Q: What chemical problem does this site on an MGMT family protein from Chloroflexota pose?

A: A binder has to cover aromatic rings and small alanines on neighboring helices while accommodating the positively charged side chains around them. All structures and binding effects here are computed estimates, and only experiments could confirm them.

Q: The target is: MMQEEKPETIPFFKQAIEMVKCIPAGEVTTYGQISLLLSGTVRGARAVGYALAALSEEEGKVVPWWRVVNVRGRISNSNSHHGATRQRALLEDEGIEFGPDECIDLARYGWDGPEGHF

The starting design, a 94-residue minibinder, is: SDEEEEKELAKLFIAMLGEVAKEGDEDLRKEVMKAVGEMIEDMKGENPINLLAFLILMILVIAKKHGNTKLYEKLKEYLKKSDNEYAKEVLEMQ

A model of the two together, with the target as the first chain:
């Protein structure tokens, strides 16, 4: 059975963090997409947000929480680990351009998932 | 057993809500209660242990966001005293 890699055997918040670690520099995904990858539904999007917001300062250096944005391609201010200004700066340093209404073009910068498993 | 894990996490969650009620200001308490309702709705049908672990994590995040260091440290003490595996996982994220 090819199901031995299913993340259901560890807490969802740890699964979310491990998935976020897979996002390459210069690419982004959404909270809902992470939830979909982990559980088959976008309903866990807020839970993903809280998992990333819970990162310690040290973990925030190695987990690329800034590469996760909302479904509109915008930074979510209320759940950002270090605030919207820092997240924007980190994304811009990786070559991501913010368009009109501060939306990132998800068609251009969207992550295709771990090794194409989307 | 899963029933024992769930009971332990539920007791921990209730204790942490008690600290929020005691040490949190009106804005923090309102945010916690709103977030609890949203999380329960979002994770309806989810494993109760996963839901409870997220509720506990969420309270910590909100306490830290509000800069209520006294409350945040008290909440962490509840996790440190727990033998529950999921409480330990939440604490490790801090």

How do they meet?

A: Binder helix 2 faces the target's R43, R46, A47 and Y50. Helix 3 lies across target F12, F13 and the stretch from A47 to A54, while helix 5 reaches target P11, F13, K14, I17 and S56. Each step makes replacements in the binder and is compared with the reference, the best design so far.

Q: Is M39→L + L57→I predicted to strengthen or weaken binding?

A: To strengthen it, so this becomes the reference. On helix 2, L39 keeps methionine's contacts with target A47 and Y50. On helix 3, I57 stays on target F13 but trades A54 for Y50, and binder A53 also reaches F13. Closer packing around the rings may help, though neither replacement can be credited alone.

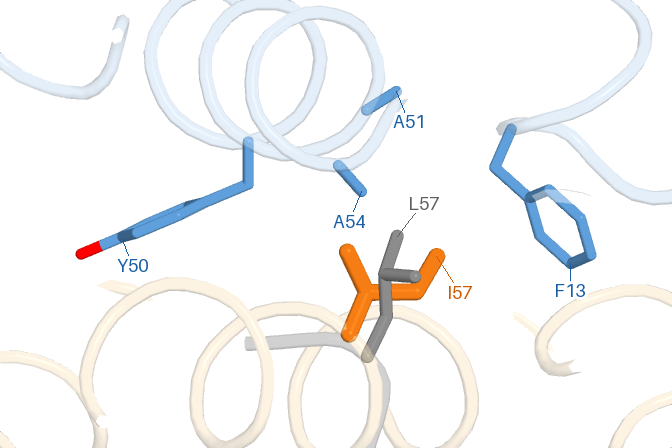
L57→I beside target F13, Y50, A51 and A54, with the old side chain gray, the new one orange and target residues blue. Here and below, any dashes link polar atoms that lie close in one sampled model; the text goes by what most predictions agree on, which may be fewer bonds.

Q: Is L39→A a gain, a loss or neutral?

A: A predicted loss. Alanine no longer holds target A47 and Y50, probably because it is too short. Binder F54 also shifts from target F12 and F13 toward R46 and Y50.

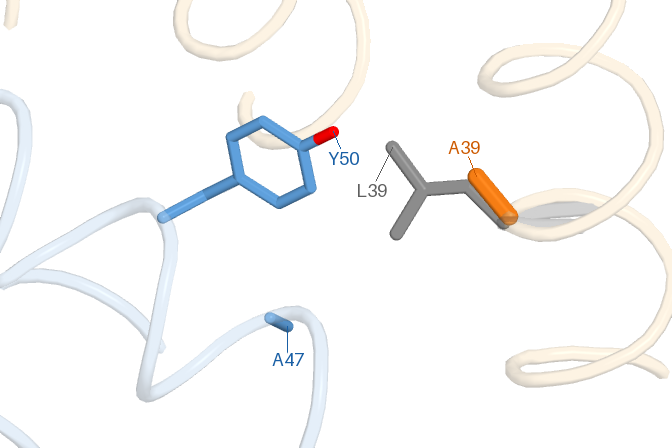
L39→A with target A47 and Y50.

Q: Does E89→W make a poorer binder than the reference?

A: No, a predicted equivalent, and the reference stays. On helix 5, tryptophan keeps the contacts with target F13 and K14 and adds P11, but gives up the salt bridge to K14. The two effects may cancel.

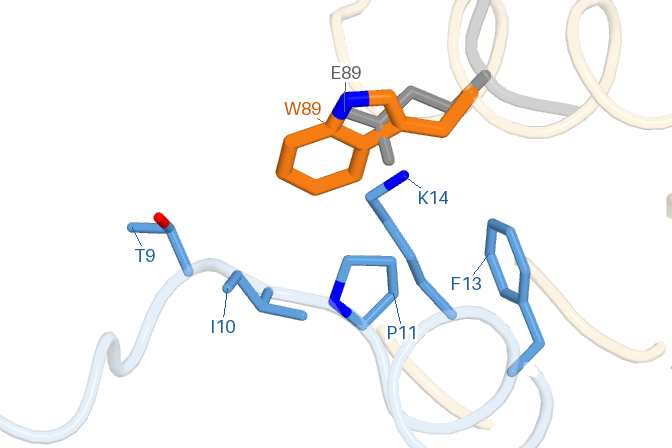
E89→W with target P11, F13 and K14.

Q: Is L39→M + I57→L + Y86→K likely to make the binder stickier?

A: No, it is predicted to be far less sticky. This undoes the first step and puts lysine on helix 5 against target P11, where tyrosine lay. Binder N50 loses its hydrogen bond to the target's F12 backbone, and binder A53 leaves F13. Lysine may cover proline less well than a ring does, but the reversions share the blame.

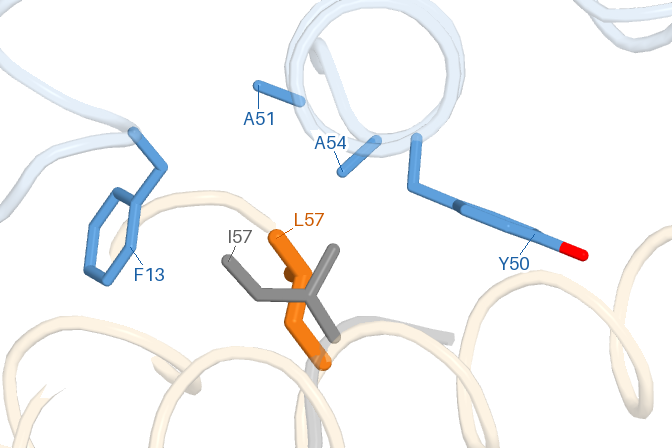
I57→L with target F13, Y50, A51 and A54.

Q: Does Y86→F strengthen or weaken predicted binding?

A: It weakens it. The ring moves from target P11 to F13, and binder N50 again loses its backbone partner. Only a hydroxyl is removed, so that group may help position the ring, although it has no evident hydrogen bond to the target.

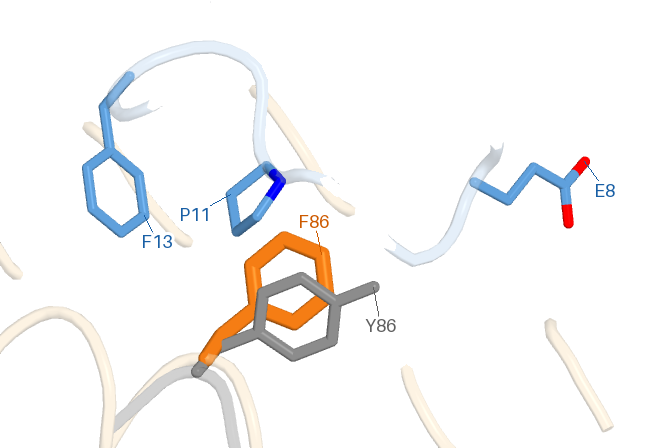
Y86→F with target E8, P11 and F13.

Q: How would you label E41→K + Y86→F?

A: A large predicted loss, beyond that of Y86→F alone. F86 again moves to target F13, which binder E89 and V90 now leave. On helix 2, E41 has a salt bridge and a backbone hydrogen bond with target R43, whereas lysine hardly reaches it. Replacing attraction with like charges plausibly explains the extra cost.

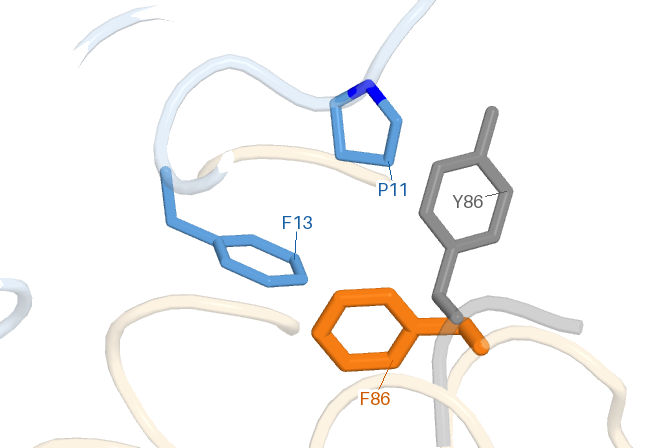
Y86→F with target P11 and F13.

Q: Is G24→A + F54→N + M93→A a poorer binder?

A: Yes, it is predicted to be poorer. Loop position 24 has no lasting target contact either way. On helix 3, N54 keeps target A47 and hydrogen-bonds to its backbone, but gives up F12 and F13. On helix 5, methionine's packing on target F13, A51 and A54 and its backbone bond with S56 dwindle to glancing contacts. Lost nonpolar coverage is a likely cause, with no single replacement isolated.

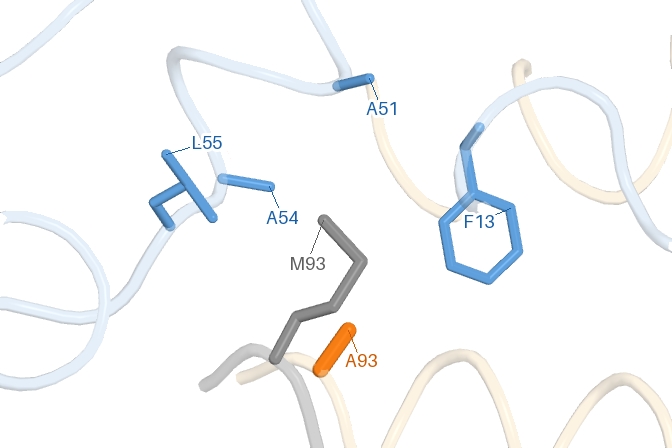
M93→A with target F13, A51, A54 and L55.

Q: Would A35→R + F54→N + M93→I be stickier?

A: Predicted binding is about unchanged, so the reference stays. Position 35 on helix 2 only grazes target Y50 before and after, and N54 only skims phenylalanine's former partners. I93 packs on target F13 and I17 and retains the S56 backbone bond, which may offset the thinner contact at 54.

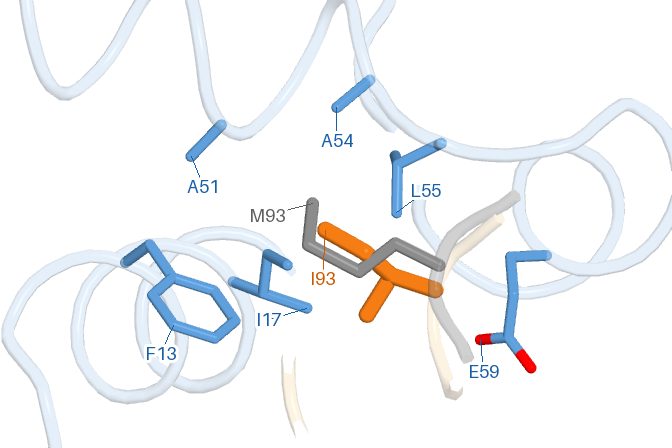
M93→I with target F13, I17, A51 and A54.

Q: What is the predicted effect of L39→R on binding?

A: Much weaker binding. No reliable bound arrangement emerges, so new contacts cannot be described. Arginine presumably suits neither leucine's nonpolar spot on target A47 and Y50 nor the positive charges nearby.

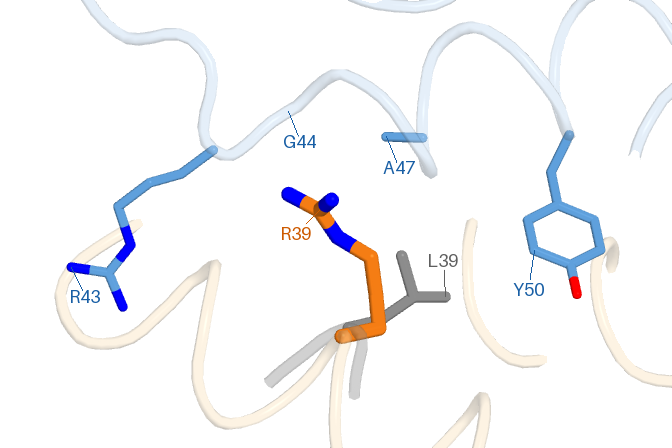
L39→R with target R43, A47 and Y50.

Q: Gain, loss or neutral for F54→W?

A: A large predicted loss. Tryptophan keeps target F12, F13 and A47 and adds Y50 and A51, while binder M93 loses A51. Despite touching more, the bigger ring may crowd the interface.

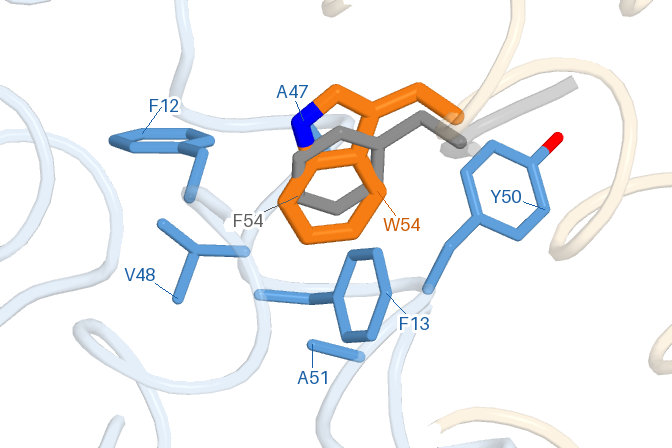
F54→W with target F12, F13, A47, Y50 and A51.

Q: Does M58→W + V90→I + M93→T bind more poorly than the reference?

A: Yes, far more poorly in the prediction, with no dependable placement on the target. In the reference, M58 on helix 3 rests on target Y50, while V90 and M93 on helix 5 cover F13. Added bulk or the more polar threonine could be responsible, but their effects cannot be separated.

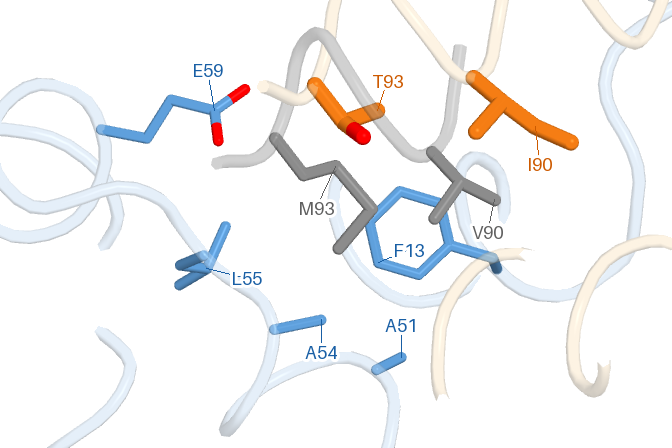
M93→T and V90→I with target F13, A51, A54 and L55.

Q: Is L39→Q likely to add stickiness?

A: No, it is expected to remove a great deal. Glutamine keeps target A47 but loses Y50. It is close to leucine in size, which suggests that this position needs nonpolar character as well as reach.

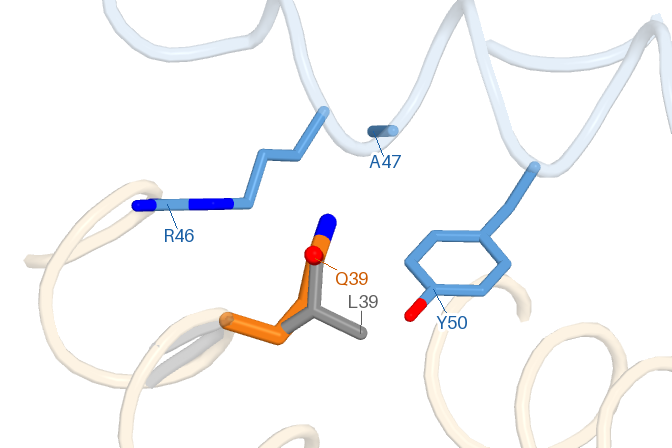
L39→Q with target R46, A47 and Y50.

Q: Is E46→M + K70→E + M93→I predicted to strengthen or weaken binding?

A: To strengthen it, and all three replacements enter the reference. Loop position 46 only brushes target S39 in both forms, and position 70 on helix 4 makes no steady contact. I93 keeps target F13 and the S56 backbone bond, exchanging A51 and A54 for I17 and L55. Binder E92 gains a salt bridge to target K14. Isoleucine's larger nonpolar partners offer a plausible explanation, but it is not tested alone.

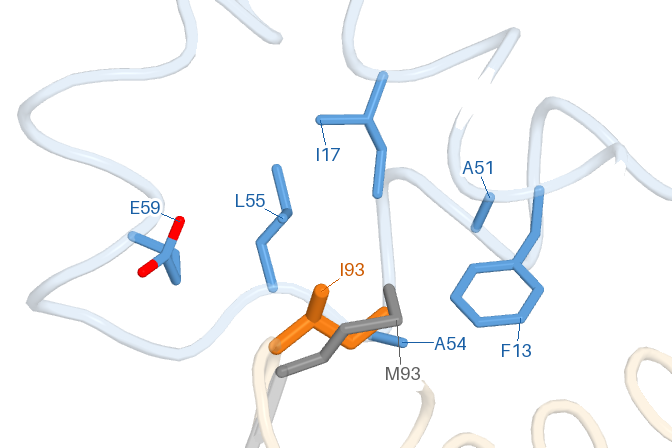
M93→I with target F13, I17, A51, A54 and L55.

Q: Which label fits L39→I + M43→F + I57→L?

A: A large predicted loss. On helix 2, F43 packs on target F12 and A47, where methionine only grazes A47. However, I39 loses target A47, L57 swaps Y50 for A54, and binder D42 loses its backbone hydrogen bond to target R43. The altered shapes may fit together badly, though no single culprit is established.

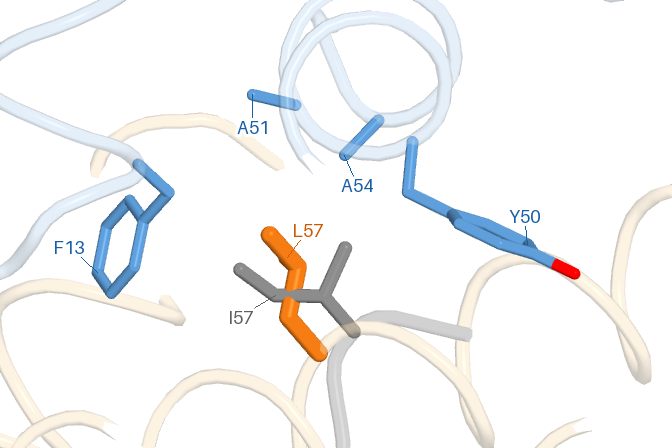
I57→L with target F13, Y50, A51 and A54.

Q: Is the I57→M variant a poorer binder?

A: Yes, by prediction. Methionine keeps target F13 but leaves Y50 for A51 and A54. Leucine here also misses Y50, so isoleucine's branched shape may be better at spanning both rings.

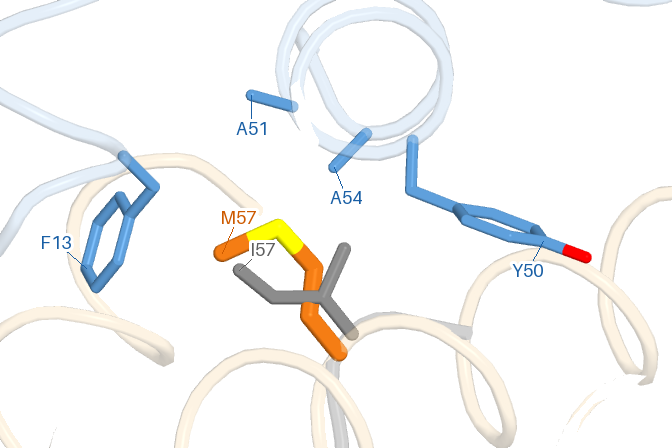
I57→M with target F13, Y50, A51 and A54.

Q: Should F54→I make the binder stickier?

A: Yes, it is predicted to be stickier and becomes the reference. Isoleucine keeps target F13 and A47 and releases F12, while binder M43 settles onto A47. Given the tryptophan result, a compact nonpolar side chain may leave its neighbors more room to pack.

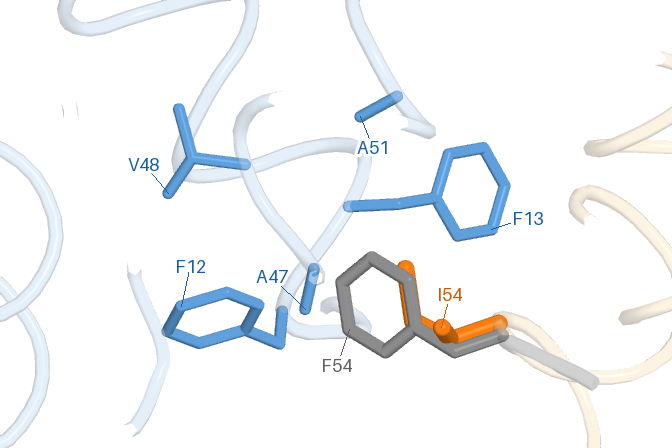
F54→I with target F12, F13, A47 and A51.

Q: Does M58→W + I93→H strengthen or weaken predicted binding?

A: It weakens it greatly. W58 adds target A53 to its Y50 contact, but binder I57 and V61 both lose Y50. H93 keeps target F13 and I17 and adds A54 and L55, trading the S56 backbone bond for a hydrogen bond to the A51 backbone. Tryptophan may displace its neighbors, and histidine may be too polar; either could contribute.

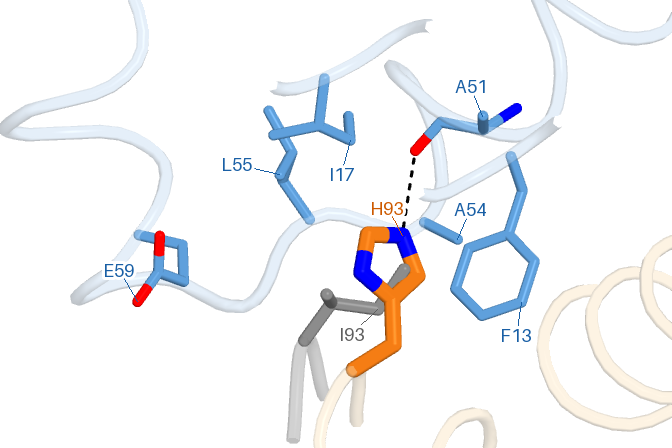
I93→H with target F13, I17, A51, A54 and L55.

Q: Which design is best overall?

A: The one carrying M39→L + E46→M + F54→I + L57→I + K70→E + M93→I. It is predicted to bind far better than the start, with a confidently modelled interface.

Its sequence is: SDEEEEKELAKLFIAMLGEVAKEGDEDLRKEVMKAVGELIEDMKGMNPINLLAILIIMILVIAKKHGNTELYEKLKEYLKKSDNEYAKEVLEIQ

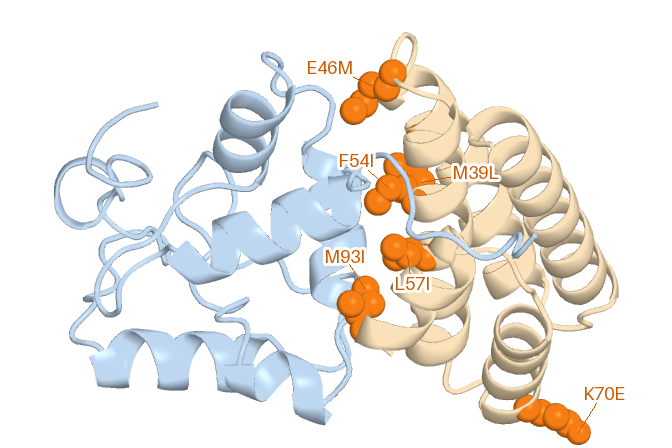
The final complex, with the target pale blue, the binder pale orange and side chains that differ from the start as orange spheres.

Q: What does this target want from a binder?

A: The predictions favor medium-sized nonpolar side chains around target F13, A47 and Y50: leucine at binder 39 and isoleucine at 54 and 57. Isoleucine also appears to suit 93, beside target F13 and I17, though that evidence comes from combined replacements. Binder M43 and M46 cover target F12, while M58 and V61 rest on Y50.

At the edges, they favor tyrosine at binder 86 against target P11 and an acid at 41 near target R43. Binder E38 and D42 retain salt bridges to target R46, and position 89 tolerates either glutamate or tryptophan.

They disfavor tiny, polar or positive side chains at binder 39, lysine at 41, methionine at 57, phenylalanine at 86 and tryptophan at 54. Tryptophan at 58 is suspect, though never tested alone. Here, a fit that preserves neighboring contacts appears to matter more than touching additional target residues.